# Shaping a nanobody against an Enterococcus thioredoxin domain protein

The surface in question lay on a thioredoxin domain-containing protein from Enterococcus, and took in parts of two helices and the neighboring loops. The binder was a 124-residue nanobody. All structures and binding effects here were computed rather than measured, so read them as predictions.

Target sequence: MEKLSMVQESLSNEANNVVFISSETCSICHVDEPKVRKLAKEASIPFHHLDILHEPELAGFFEVLTVPAVLVYHDGKEIARQARFIDFTTLNELLQQLPKDSETTDYQTLFGEQ

Starting nanobody: QVQLVESGGGLVQAGGSLRLSCAASGRTSDIYISGWFRRAPGKEREFVATISWSDGRTFYTDSVKGRFTISRDHAKNTVSLQMNSLRPEDTAVYYCAAWAEVYDGDPTYLETYWGQGTRVTVSA

Numbering is sequential along each chain and follows no antibody scheme. Residues belong to the binder unless marked as the target's. The starting nanobody, the first running best, had no reliable placement on the target.

## Aromatic residues and their neighbors in the CDRs

With Y32→E in CDR1 and W99→F and Y109→T in CDR3, the predicted verdict for binding was impairment. Two aromatic rings gave way to smaller polar groups and a third shrank. Neither version docked convincingly, so contacts could not explain the result.

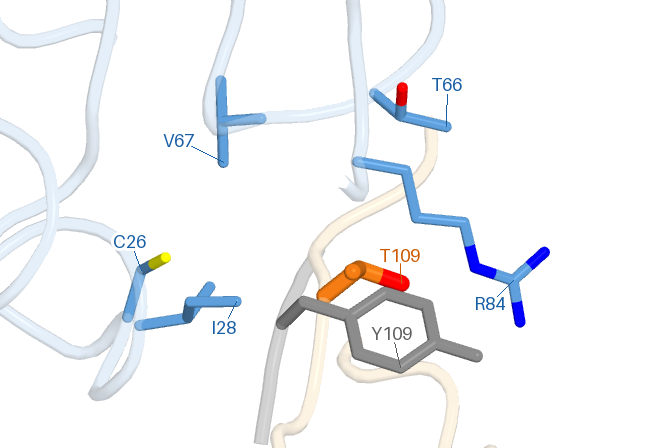
Y109→T near target I28, T66 and R84, with the old side chain gray, the new one orange and target residues blue. Throughout, dashed lines are the polar contacts of just the one model drawn; a bond that most other predictions lack is treated as absent in the text.

Modeling suggested that W99→F alone hindered recognition of the target. Phenylalanine is smaller than tryptophan and lacks its hydrogen-bond donor, but the binder's position remained uncertain, and so did the cause.

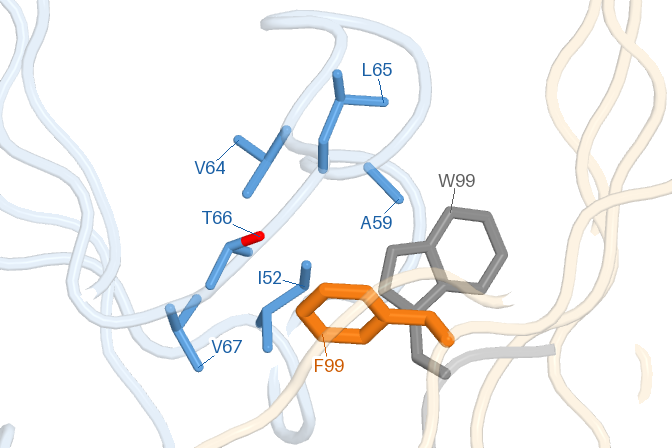
W99→F beside target I52, L65, T66 and V67.

The call for Y32→Q, F59→K and L110→S was that predicted binding went down. Each CDR traded an aromatic or aliphatic side chain for a more polar one, again without a trustworthy complex to interpret.

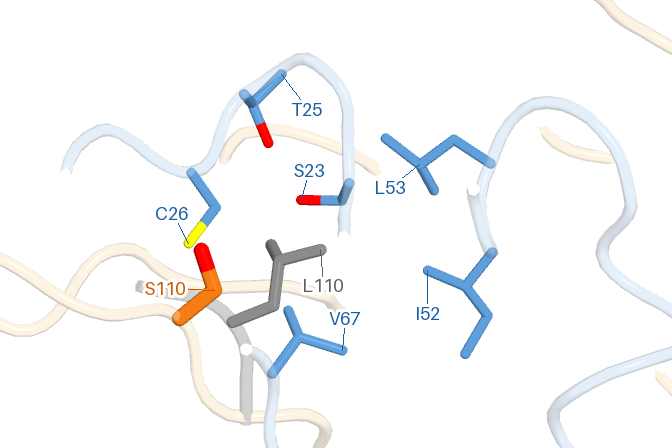
L110→S near target C26, L53 and V67.

For the binder carrying T50→F and I51→L in CDR2 plus Y109→E, modeled association was disfavored relative to the running best. Extra bulk in CDR2 and an acid in CDR3 produced no settled binding mode, and the starting sequence stayed.

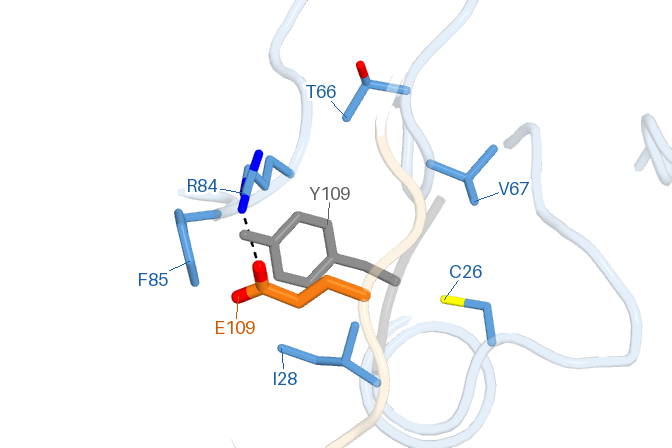
Y109→E near target I28, T66 and R84.

## CDR3 and the target's T25 to I28 segment

Under W99→F, T108→N and E111→D, all in CDR3, the predicted interface became much stronger. A well-defined complex appeared, with F99 against target I52, L65, T66 and V67. N108 hydrogen-bonded to the backbone of target T25 and S27 and to the S27 side chain, while its own backbone paired with target S27 and I28. D111 hydrogen-bonded to target T66.

Asparagine's short amide can both donate and accept hydrogen bonds, which suits exposed backbone. Since W99→F had fared worse alone, the gain probably needed at least one of its companions. All three were carried forward.

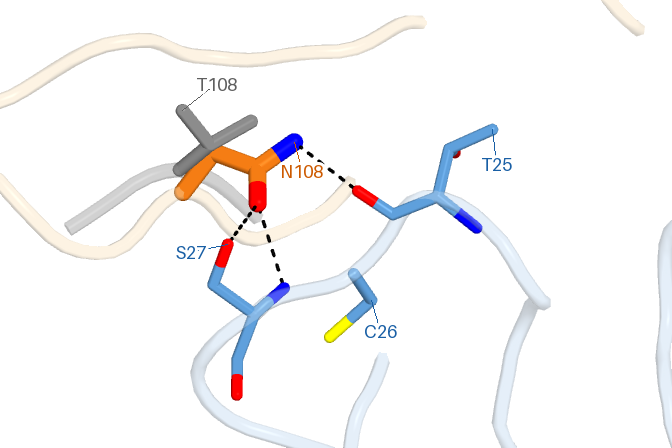
T108→N beside target T25, C26 and S27.

When S52→R, Y109→V and T112→V were introduced, the computed verdict was severe impairment. S52 had touched target P56, Y109 had lain against target I28 and T66 while hydrogen-bonding to target R84, and T112 had bonded to the backbone of target L65. All three hydroxyls disappeared, as did the defined complex, but no single change could be blamed.

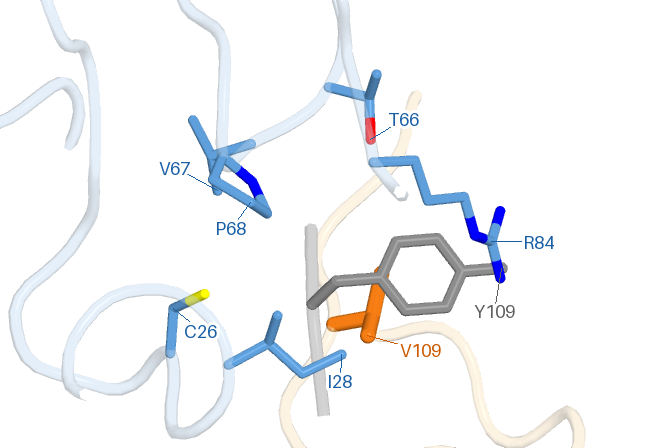
Y109→V among target I28, T66, P68 and R84.

The model indicated that R57→M, E101→Y and D111→Q greatly hindered recognition. The original residues had hydrogen-bonded to the target's H54 backbone, T25 and T66, respectively. Disturbing three polar contacts together may explain why this design could not be placed reliably.

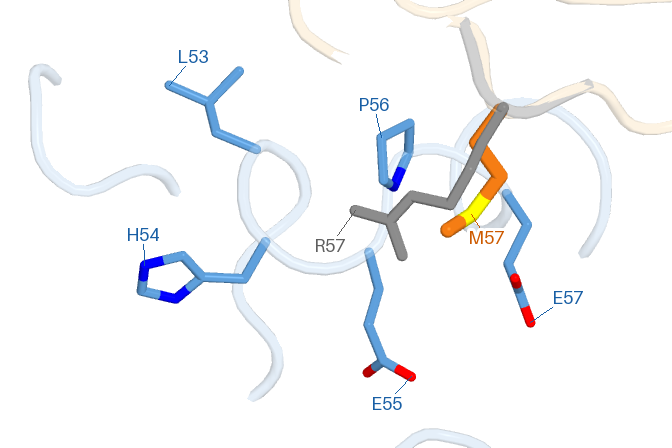
R57→M near target H54 and P56, with the variant laid onto the earlier design's pose.

For P107→K, the call was that predicted binding rose. Both side chains rested on target I28. Next door, N108 gained a backbone hydrogen bond to target S27, although D104 lost its salt bridge to target R84 and Y109 left target T66. Removing proline's ring frees a backbone NH and relaxes the chain, which may have let CDR3 settle better. K107 joined the running best.

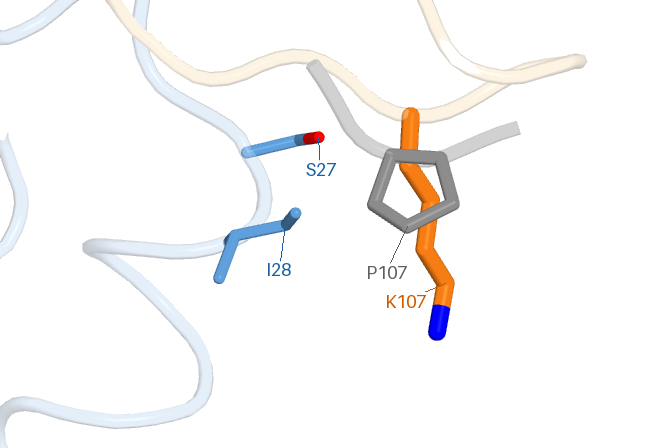
P107→K beside target S27 and I28.

With E101→L, D104→Y and Y109→V, predicted association was favored over the running best. L101 replaced a hydrogen bond to target T25 with packing, and Y32 now reached that threonine too. Y104 met target F85, where the aspartate had lacked a steady partner. V109 gave up the hydrogen bond to target R84 but still touched it and target I28, and added target P68.

Trading two acids for packing surface plausibly suited this patch, and all three changes were kept. Y109→V had also appeared in a rejected design, a reminder that a group's result does not judge each member.

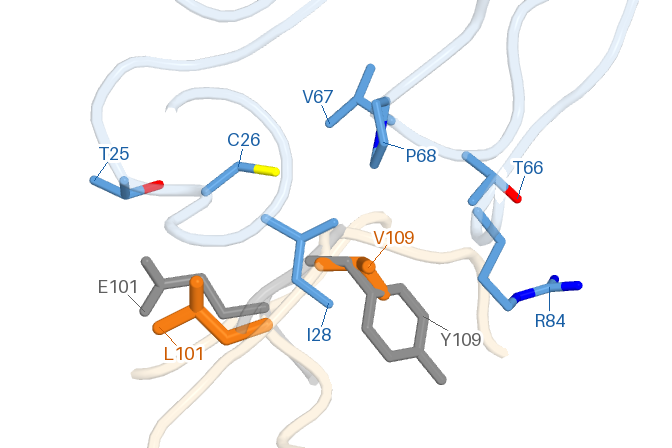
Y109→V and E101→L with target T25, I28, P68 and R84.

Under Y32→F, R57→D and N108→L, the modeled interface became much weaker, and its geometry was no longer dependable. Y32 had touched target T25 and L53, and R57 had bonded to the backbone of target H54. Leucine cannot reproduce the side-chain hydrogen bonds of N108, making it a reasonable suspect, though the charge reversal at 57 or the missing hydroxyl at 32 could have contributed.

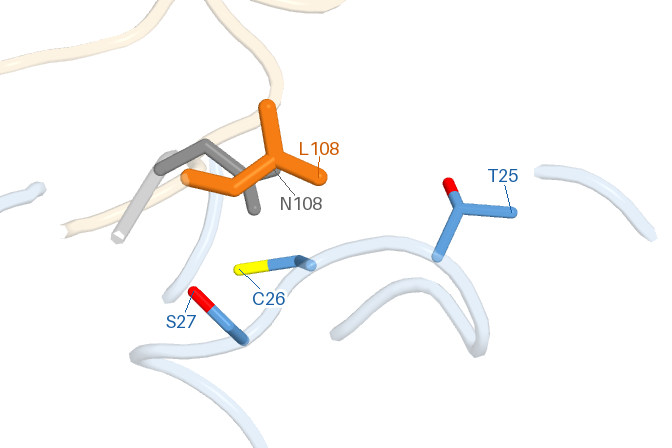
N108→L beside target T25, C26 and S27.

## The target's I52 to L65 patch

Once I33→Q in CDR1, S52→R in CDR2 and T112→V in CDR3 were introduced, the predicted verdict was a large improvement. Q33 kept isoleucine's contact with target L53 but released target P56, and R52 had no lasting partner. V112 lost threonine's side-chain hydrogen bond while retaining both packing and backbone pairing with target L65.

The framework contacts shifted as well. F37 and F47 left target L65 and G60, respectively, and both met target P56, with F47 also reaching target E57. R57 lost its bond to target H54. This reseating may have supplied the gain. Two of these changes had been in an earlier losing design, so context evidently mattered. The trio was carried forward.

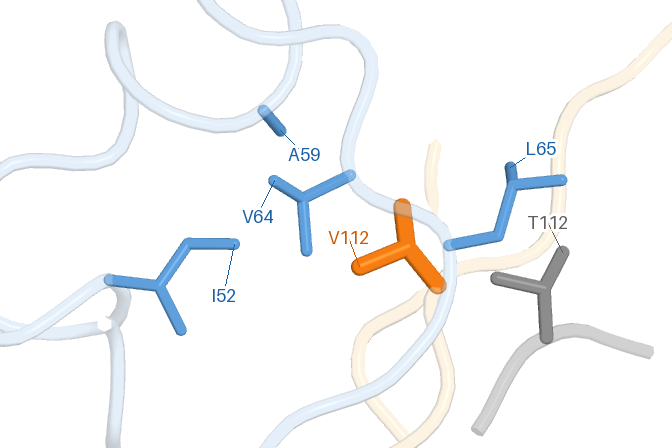
T112→V near target I52, A59, V64 and L65.

Modeling suggested that R52→H, F99→V and V112→L strongly hindered recognition. Position 52 still made no steady contact. F99 had spanned target I52, L53 and A59, whereas valine reached only L53. L112 picked up target I52 and A59, and L110 gained target S23 and C26, but these additions apparently could not substitute for the ring.

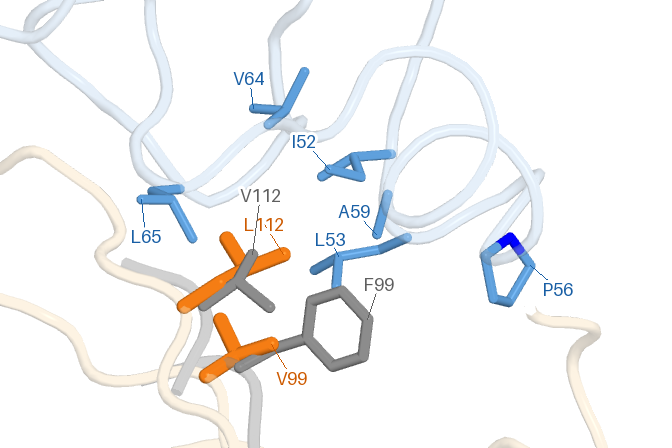
V112→L and F99→V with target I52, L53, A59 and L65.

The call for V112→W alone was that expected binding fell sharply. Tryptophan still touched target L65, but the backbone hydrogen bond to it was gone. Q33 also lost target L53, and F37 and F47 lost target P56. Despite new contacts elsewhere, the indole seemed too bulky to let the binder sit as before.

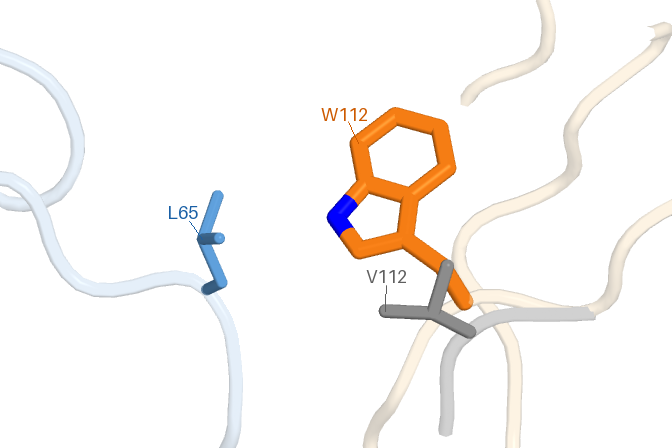
V112→W beside target L65, with the old binder laid onto the new pose.

For the binder carrying Y32→H, F99→V and D111→W, computed association was heavily disfavored relative to the running best. No clear docking arrangement survived. Smaller residues replaced two rings that had met target L53, while tryptophan displaced an aspartate that had hydrogen-bonded to target T66 and formed a salt bridge with target R84. Any of these losses could have mattered.

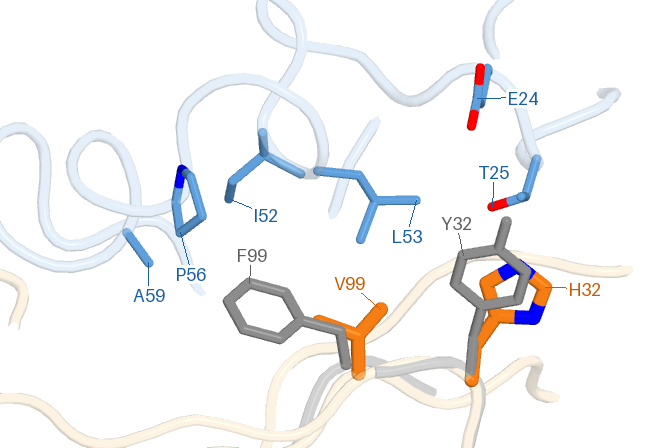
F99→V and Y32→H near target T25, I52 and L53, with the variant laid onto the earlier design's pose.

## Along CDR3, from target F85 to L65

Under Y104→E, K107→P and N108→S, the predicted interface became far weaker. E104 lost tyrosine's packing on target F85 and its hydrogen bond to target R84, and formed no steady salt bridge in return. P107 still touched target I28, and S108 preserved the hydrogen-bond pattern but no longer contacted target C26. Lost packing and the restored proline were both plausible causes.

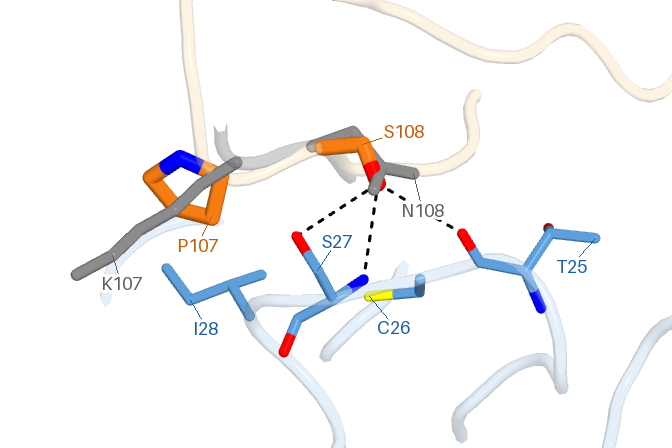
N108→S and K107→P along target T25, C26, S27 and I28.

With F99→R, Y104→F and D111→A, the modeled verdict was severe impairment, and the binder's placement became uncertain. Arginine put a charge where phenylalanine had met the target's nonpolar I52, L53 and A59, which was probably costly. The other changes removed the hydroxyl and carboxylate that had engaged target R84.

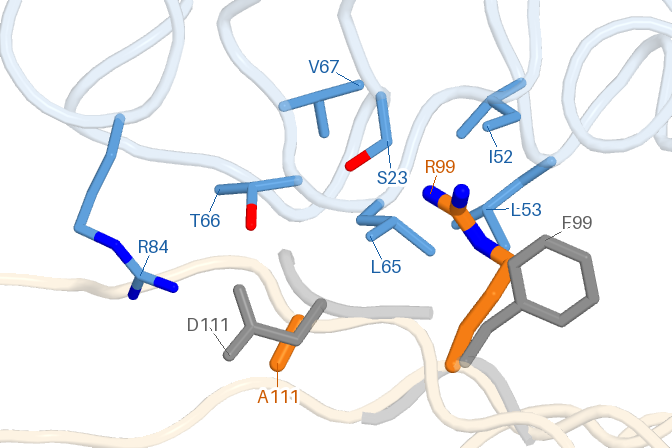
F99→R and D111→A near target I52, L53, T66 and R84, with the variant laid onto the earlier design's pose.

The model suggested that V112→I left recognition essentially unaffected. Isoleucine, β-branched like valine, preserved the backbone bond to target L65 and additionally reached target I52 and V64. The extra contact brought no clear benefit, so V112 stayed.

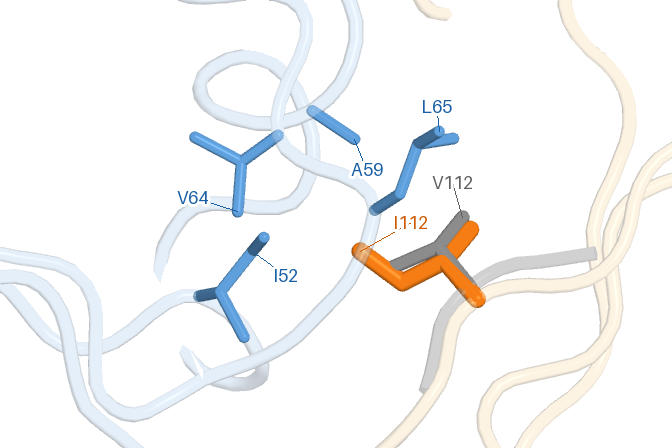
V112→I among target I52, A59, V64 and L65.

For Y104→W, K107→Q and N108→F, the call was that predicted binding dropped. W104 lay against target I28, R84 and F85 but lacked tyrosine's hydrogen bond, and Q107 still met target I28. F108 kept the bonds made by its backbone while exchanging the amide's hydrogen bonds for packing on target T25, C26 and S27. Added aromatic surface apparently did not repay the lost polar contacts.

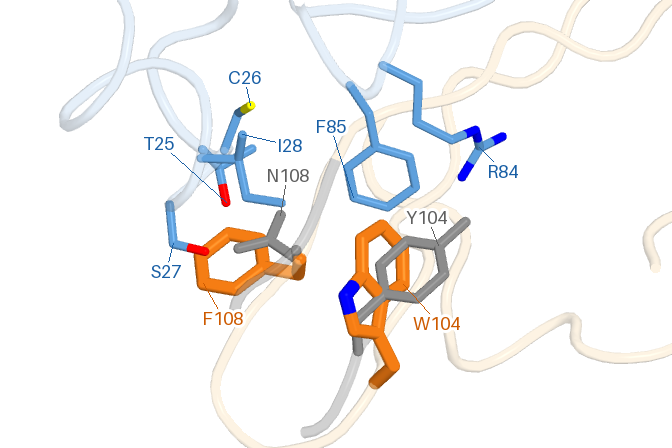
N108→F and Y104→W with target T25, S27, R84 and F85.

## The interface as a whole

The best design overall was the one that introduced I33→Q, S52→R and T112→V. It also carried W99→F, E101→L, D104→Y, P107→K, T108→N, Y109→V and E111→D. Its complex was modeled with confidence, and it was predicted to bind far better than the start.

Final nanobody: QVQLVESGGGLVQAGGSLRLSCAASGRTSDIYQSGWFRRAPGKEREFVATIRWSDGRTFYTDSVKGRFTISRDHAKNTVSLQMNSLRPEDTAVYYCAAFALVYYGDKNVLDVYWGQGTRVTVSA

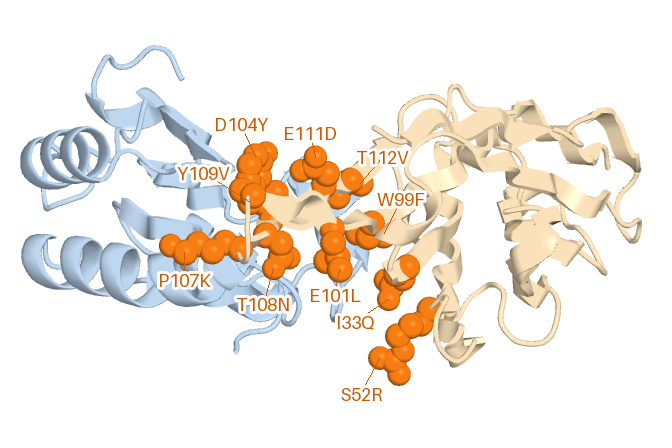
The whole final complex, with the target pale blue, the binder pale orange and side chains that differ from the start as orange spheres.

The predictions favored an interface carried mainly by CDR3. Its nonpolar side used phenylalanine at 99 against target I52, L53 and A59, aliphatic residues at 101, 109 and 110, and valine or isoleucine at 112. The backbones of 110 and 112 paired with target V67 and L65, while framework F37 and F47 covered target P56.

On the polar side, they favored asparagine at 108 along target T25 to I28, aspartate at 111 by target T66 and R84, and tyrosine at 104 by target R84 and F85. Most of these preferences were inferred from grouped changes.

Single changes argued most directly for choosing lysine over proline at 107 and avoiding tryptophan at 112. More tentatively, the predictions disfavored a small or charged residue at 99, a hydrophobic one at 108, and giving up the aspartate at 111.